A helical glutamate, hydrogen-bonded through both its side chain and its backbone by the starting antibody Fv, marked the site on the target, a DUF910 family protein from Bacillales. Nonpolar side chains and a lysine lay nearby. Binding was never measured, and all structures and effects described here came from computational prediction.

Target sequence: MKINSIYDIRQLLLRYHSVIYTRDPNADIILMEEELAMLKEAGLLEAKDYYACKLVLQAEQRRLEQNDQG

Starting Fv, numbered sequentially along each chain: VH: QVQLVQSGAEVKKPGASVKVSCKASGYNIIDALTNWVRQAPGQGLEWMGWIYLYFSQTNYAQKVQGRVTMTADTSTSTAYMDLRSLRSDDTAVYYCARRDPRSGVNAFDVWGQGTTVTVSS VL: DIVMTQTPLSLSVTPGQPASISCKSSQSLVDLEGTTFLYWYLQKPGQPPQLLIYKLSNRFSGVPDRFSGSGSGTDFTLKISRVEAEDVGIYYCMQLLKFPWTFGQGTKVEIK

The predicted pose of the binder on its target:
Amino acid sequence: MKINSIYDIRQLLLRYHSVIYTRDPNADIILMEEELAMLKEAGLLEAKDYYACKLVLQAEQRRLEQNDQG
Amino acid sequence: QVQLVQSGAEVKKPGASVKVSCKASGYNIIDALTNWVRQAPGQGLEWMGWIYLYFSQTNYAQKVQGRVTMTADTSTSTAYMDLRSLRSDDTAVYYCARRDPRSGVNAFDVWGQGTTVTVSS
Amino acid sequence: DIVMTQTPLSLSVTPGQPASISCKSSQSLVDLEGTTFLYWYLQKPGQPPQLLIYKLSNRFSGVPDRFSGSGSGTDFTLKISRVEAEDVGIYYCMQLLKFPWTFGQGTKVEIK
């Protein structure tokens, strides 16, 4: 599974009927990580794919923090 | 309080089916996995599968794949395990057990009392 | 499948004395994050199993501190520092790392 973007994470979650959109991108990141952790802990998401998702979320979080300081 | 209460003992003939119920209270069954584990007389524990309503998923052990269906009714907070084409070696106590992947424990932390299923000709 | 092998299969203990149960897995139970998916259960006579230890060494709520778990990626030990009458039953180790989830064959603990 290729996980390179927030879009890829949303498509992954959609396969499990999970839609995360709150109009607050920082809140969305937190909720996405929580959903992905539940999938991983249930054995529905491989650890390597979970790590790939975490890297994408962390990169997005850093991008949003840089925008807030501007 | 969190508890799981199962249906009563069953006696079946080979080739029949059995449906065991597991009623949950004190939590929302959508939010946790309901596992099924059986124990043949004098033997150890064998995991059979689980249902996870939050993500609409089931997972069955290979040994019972094709003969088992796990379902739930959220309106009655009850999970079900339906085992078909029964054989004498299906004689066991059948347990339901909760696993909450949101908890830091993430283990089978609450168990039903067990349901004895006897398959004899 | 990950095979879980317990030793001994039965032991008889004088009250107040320690007990030690070994569990060995056919594969490492450590995930990429360093978490060990090894669990211990006690099944008292006539009861369902109950959780004692989760994720290698953590005591579940309400479990007395005389119970302790330890181990490596494949070799695990449950210790009871002073066995009491209420500790009688069958002890199982279990792995929750890879499907199918599997148990050891059990260790029956009795009071002599």

Each candidate carried one substitution and was compared with its parent, the best design up to that point.

Light-chain Asp31Ile likely disfavored complex formation, and by a large margin. In the parent, this CDR-L1 aspartate formed a salt bridge with target Lys40, which isoleucine cannot do. The candidate could not be placed reliably on the target, so the lost charge pair was only an inferred cause.

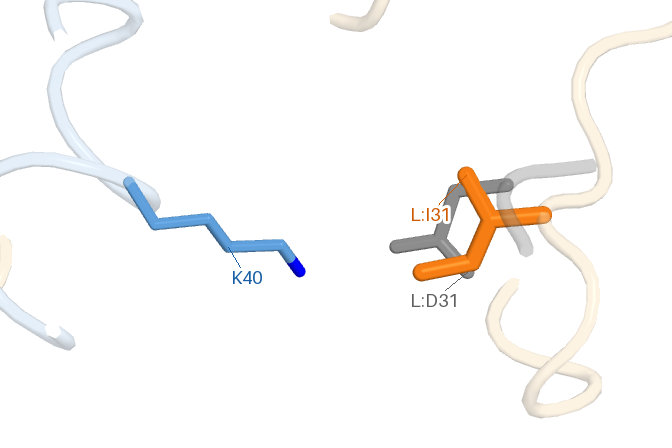
Light-chain Asp31Ile overlaid on the parent's pose near target Lys40, with the old side chain gray, the new one orange and target residues blue. Dashes in these pictures mark polar contacts in a single prediction; some don't hold up in repeat predictions, and the text doesn't count them.

Heavy-chain Asn106Tyr was predicted to render the Fv less potent at binding the target. The CDR-H3 asparagine had hydrogen-bonded to target Glu41, whereas tyrosine merely rested against it, and the salt bridge from light-chain Asp31 to target Lys40 disappeared. New contacts between heavy-chain Arg99 and target Ala42 apparently did not repay these polar losses.

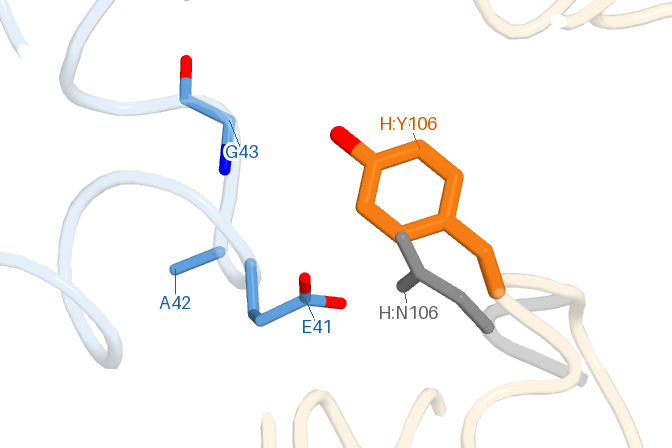
Heavy-chain Asn106Tyr with target Glu41, Ala42 and Gly43, the parent overlaid on the candidate's pose.

The heavy-chain Pro101Leu variant outperformed the parent in modelled binding and was carried forward. Proline at this CDR-H3 position had touched only target Glu41, while leucine also reached Met38 and Ala42. Heavy-chain Trp50 gained packing and a backbone hydrogen bond at target Ala42, and light-chain Phe37 met target Glu41. Fuller coverage of the helix plausibly outweighed the losses, which included the salt bridge from light-chain Glu33 to target Lys40.

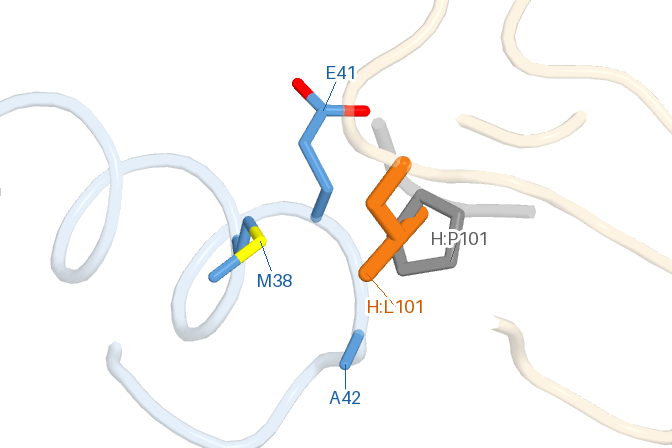
Heavy-chain Pro101Leu with target Met38, Glu41 and Ala42.

Light-chain Phe37Tyr likely favored complex formation, and this candidate became the parent. The CDR-L1 ring stayed against target Glu41 and now also hydrogen-bonded to it. The added hydroxyl probably helped by giving the glutamate a polar partner at no cost in packing.

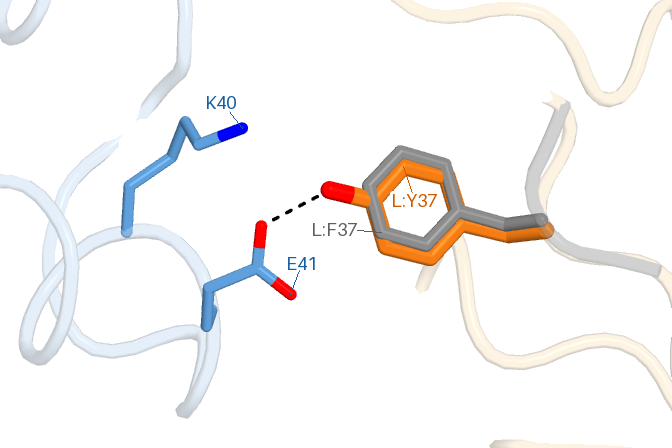
Light-chain Phe37Tyr with target Lys40 and Glu41.

Heavy-chain Leu101Pro, a reversion, lowered the predicted binding potency, and leucine was kept. Proline retained target Glu41 but gave up Met38 and Ala42. Heavy-chain Trp50 also lost its hold on target Ala42, which heavy-chain Leu33 touched instead. The reach of leucine thus appeared useful in this parent.

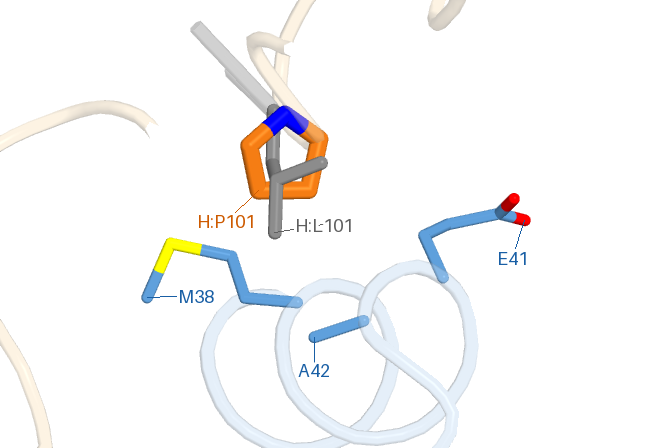
Heavy-chain Leu101Pro with target Met38, Glu41 and Ala42.

The heavy-chain Phe55Met variant underperformed the parent in computed binding. The CDR-H2 phenylalanine had lain against target Tyr16, Glu35, Met38 and Leu39. Methionine kept only Tyr16 and Leu39, and heavy-chain Tyr52 parted from target Ala42. A narrow, flexible chain presumably covered this largely nonpolar patch less well than a ring.

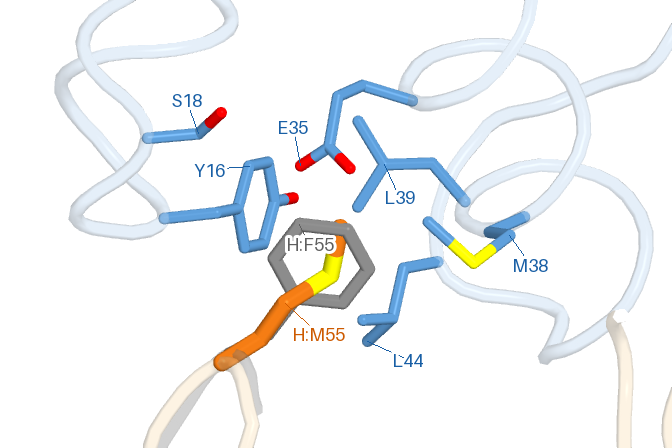
Heavy-chain Phe55Met with target Tyr16, Glu35, Met38 and Leu39.

Heavy-chain Gln57Leu likely disfavored complex formation strongly. Both side chains contacted target Tyr16 and Leu44 from CDR-H2. Farther away, light-chain Phe99 lost target Ala42 and Gly43, although light-chain Asp31 no longer lay close to the like charge of target Glu41. These distant changes suggested a shift in the fit, but the local contacts did not explain the penalty.

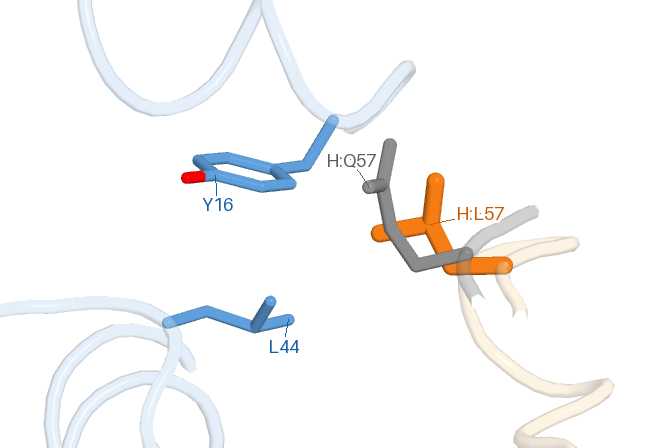
Heavy-chain Gln57Leu with target Tyr16 and Leu44.

Light-chain Phe99Gln left predicted binding potency about the same, and the parent was retained. The CDR-L3 ring had covered target Ala42 and Gly43, where the helix gives way to a loop. Glutamine instead hydrogen-bonded to the Ala42 backbone, while heavy-chain Trp50 lost its own bond there. The gain and losses seemed to balance.

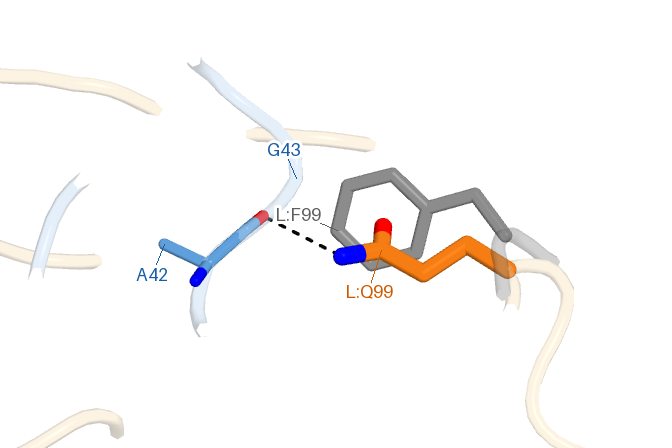
Light-chain Phe99Gln with target Ala42 and Gly43.

Modelled binding of the heavy-chain Trp50Thr variant fell below that of the parent. The CDR-H2 indole had packed against target Ala42 and Leu44 and donated a hydrogen bond to the Ala42 backbone. Threonine, probably too short, made no lasting contact. Despite some new contacts elsewhere, heavy-chain Arg99 lost its salt bridge to target Glu41, and heavy-chain Leu101 and Arg102 left target Met38.

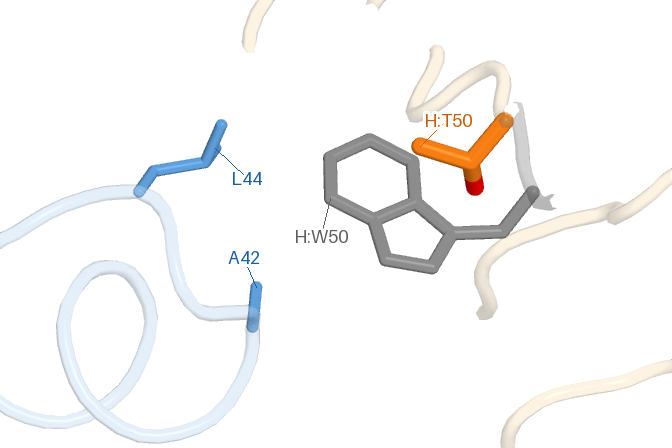
Heavy-chain Trp50Thr with target Ala42 and Leu44.

Heavy-chain Gln57Tyr likely made complex formation much less favorable. Tyrosine preserved the packing against target Tyr16 and Leu44 and added a hydrogen bond to the backbone of target Arg15, so the contacts offered no explanation. An aliphatic and an aromatic replacement had now both fared far worse than glutamine.

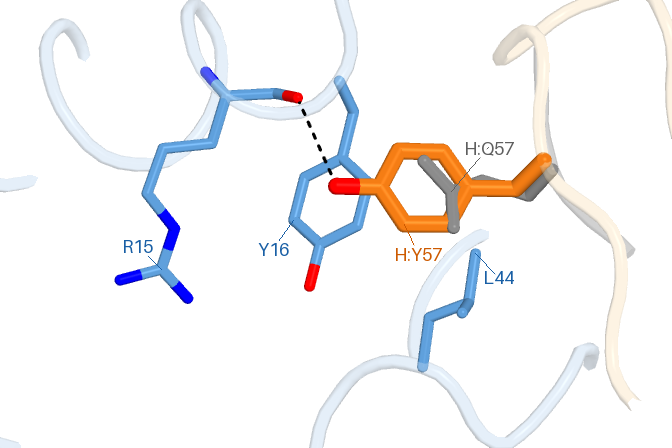
Heavy-chain Gln57Tyr with target Arg15, Tyr16 and Leu44.

Heavy-chain Arg99Thr was predicted to render the Fv a far less potent binder. The CDR-H3 arginine had held target Glu41 by a salt bridge and a backbone hydrogen bond, whereas threonine did not engage the target consistently. Packing shifted elsewhere too, but the simplest inference was that the glutamate needed a long, positively charged partner.

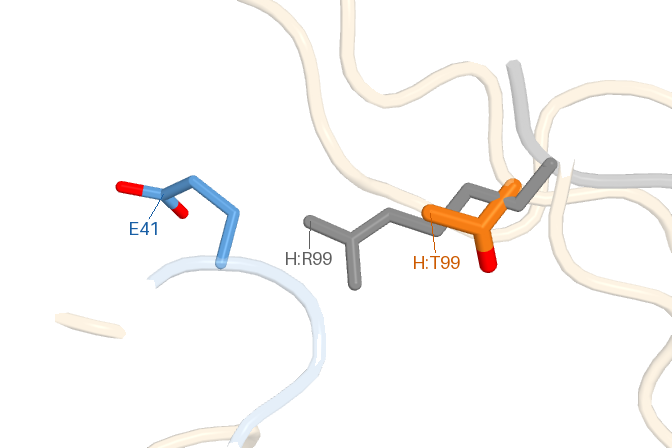
Heavy-chain Arg99Thr with target Glu41.

The light-chain Leu32Gln variant paralleled the parent in computed binding and was not adopted. Glutamine leaned on target Tyr51 as leucine had, suggesting that this CDR-L1 contact did not require a strictly nonpolar side chain.

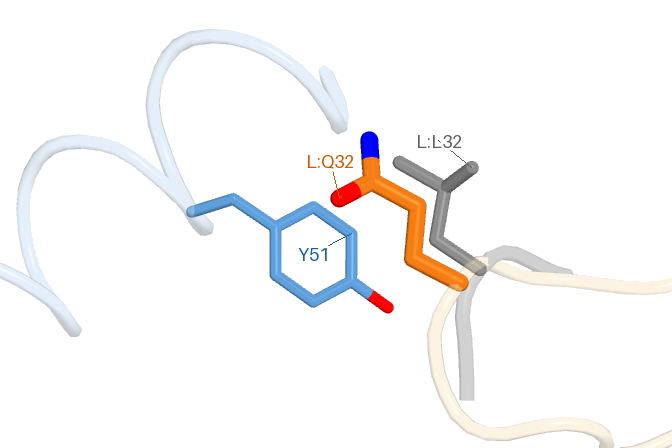
Light-chain Leu32Gln with target Tyr51.

Heavy-chain Phe55Tyr likely disfavored complex formation to a large degree. The ring kept its contacts with target Tyr16, Glu35, Met38 and Leu39 and gained a hydrogen bond to Glu35. However, heavy-chain Tyr54 stopped packing against that glutamate, and light-chain Phe99 left target Ala42. The hydroxyl may have been hard to accommodate in this patch, though the size of the effect remained unexplained.

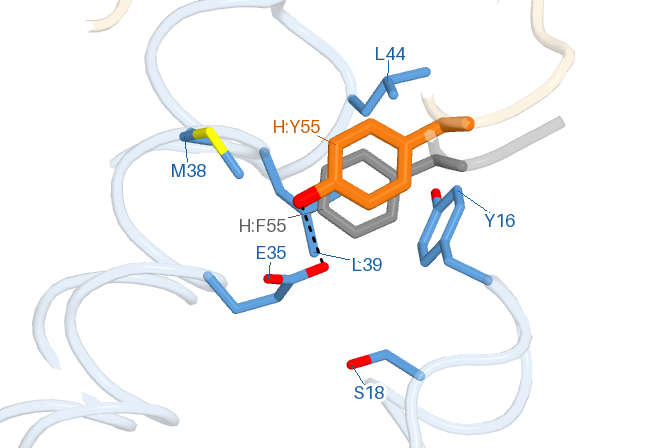
Heavy-chain Phe55Tyr with target Tyr16, Glu35, Met38 and Leu39.

Light-chain Glu33Ile reduced the expected binding potency. Isoleucine maintained the CDR-L1 contact with target Tyr51 but could not replace the glutamate's salt bridge to target Lys54. The negative charge therefore seemed to contribute something that packing alone did not.

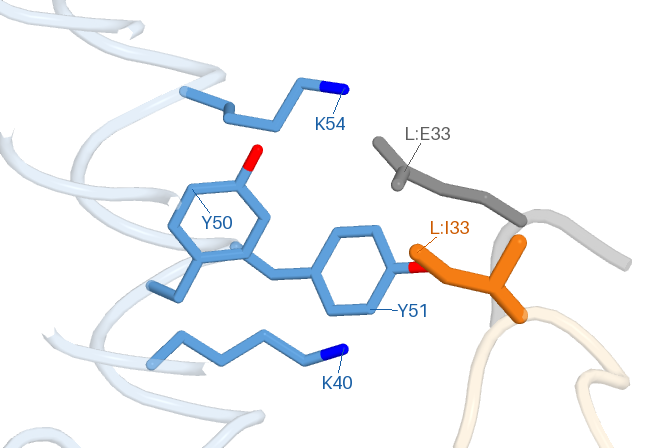
Light-chain Glu33Ile with target Lys40, Tyr50, Tyr51 and Lys54.

The heavy-chain Phe55Lys variant greatly underperformed the parent in predicted binding. No dependable model of the complex emerged, so the contacts of lysine were unknown. Removing the ring and bringing a charge toward target Tyr16, Met38 and Leu39 was plausibly costly, even with target Glu35 nearby.

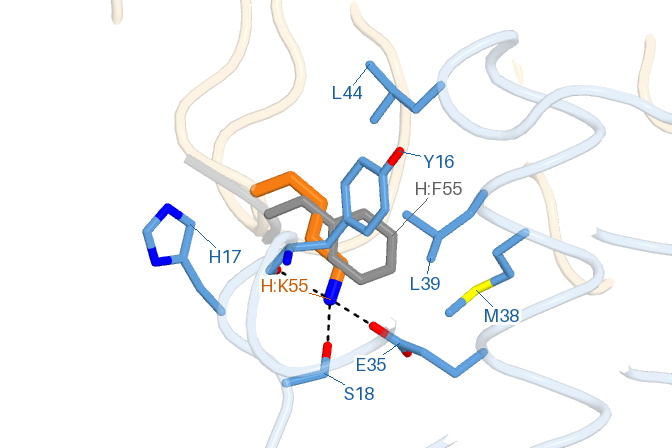
Heavy-chain Phe55Lys with target Tyr16, Glu35, Met38 and Leu39.

Light-chain Phe99Leu likely favored complex formation and was carried forward. Leucine stayed against target Gly43 but lacked the ring's contact with target Ala42. A smaller nonpolar side chain may have fitted the end of the helix more comfortably, a benefit that polar glutamine had not offered, but the contacts alone did not account for the gain.

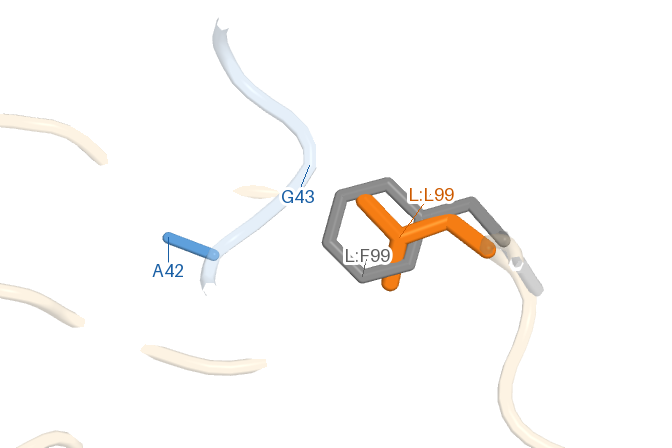
Light-chain Phe99Leu with target Ala42 and Gly43.

Heavy-chain Leu101Pro, repeated in the new parent, was predicted to render the Fv neither clearly more nor less potent, and leucine stayed. Proline again kept target Glu41 and lost Met38 and Ala42, but this time heavy-chain Trp50 showed no accompanying loss. The advantage of leucine may therefore have depended on its surroundings, including whether that tryptophan held its place.

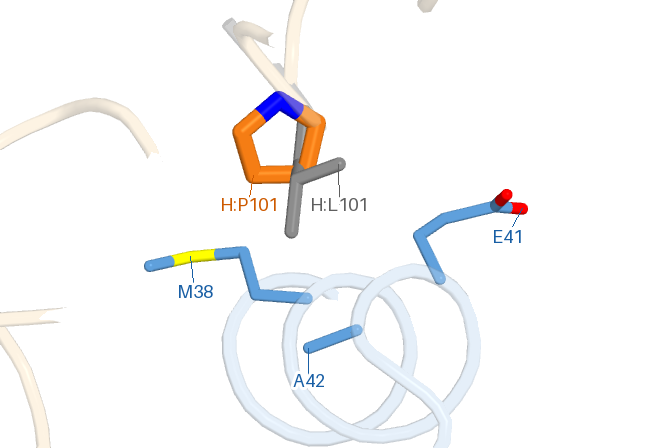
Heavy-chain Leu101Pro with target Met38, Glu41 and Ala42.

The top-ranked design was heavy-chain Pro101Leu + light-chain Phe37Tyr + light-chain Phe99Leu. Its predicted binding was far better than that of the starting Fv, and its interface was modelled with confidence.

Final Fv: VH: QVQLVQSGAEVKKPGASVKVSCKASGYNIIDALTNWVRQAPGQGLEWMGWIYLYFSQTNYAQKVQGRVTMTADTSTSTAYMDLRSLRSDDTAVYYCARRDLRSGVNAFDVWGQGTTVTVSS VL: DIVMTQTPLSLSVTPGQPASISCKSSQSLVDLEGTTYLYWYLQKPGQPPQLLIYKLSNRFSGVPDRFSGSGSGTDFTLKISRVEAEDVGIYYCMQLLKLPWTFGQGTKVEIK

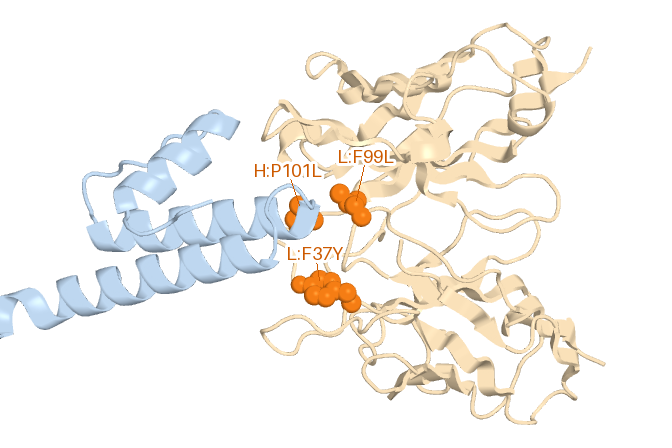
The final complex, with the target pale blue, the Fv pale orange and side chains that differ from the start as orange spheres.

Overall, the predictions favored a binder that surrounded target Glu41 with polar partners: arginine at heavy-chain 99, asparagine at heavy-chain 106 and tyrosine at light-chain 37, which also hydrogen-bonded to target Lys40 in the final model. Acidic side chains were preferred at light-chain 31 and 33, opposite target Lys40 and Lys54. The adjoining nonpolar surface was best served by phenylalanine at heavy-chain 55 and tryptophan at heavy-chain 50, with glutamine at heavy-chain 57 beside target Tyr16 and Leu44. Leucine was favored at light-chain 99 and, depending on the parent, at heavy-chain 101, while light-chain 32 accepted leucine or glutamine.

The predictions argued against removing the charges at heavy-chain 99 or light-chain 31 and 33, shortening heavy-chain Trp50, or placing a flexible, hydroxylated or charged side chain at heavy-chain 55. They also disfavored leucine or tyrosine at heavy-chain 57 and tyrosine at heavy-chain 106. An added hydrogen bond was not sufficient by itself: tyrosine supplied one at light-chain 37 and at heavy-chain 55 and 57, yet improved predicted binding only in the light chain, facing target Glu41.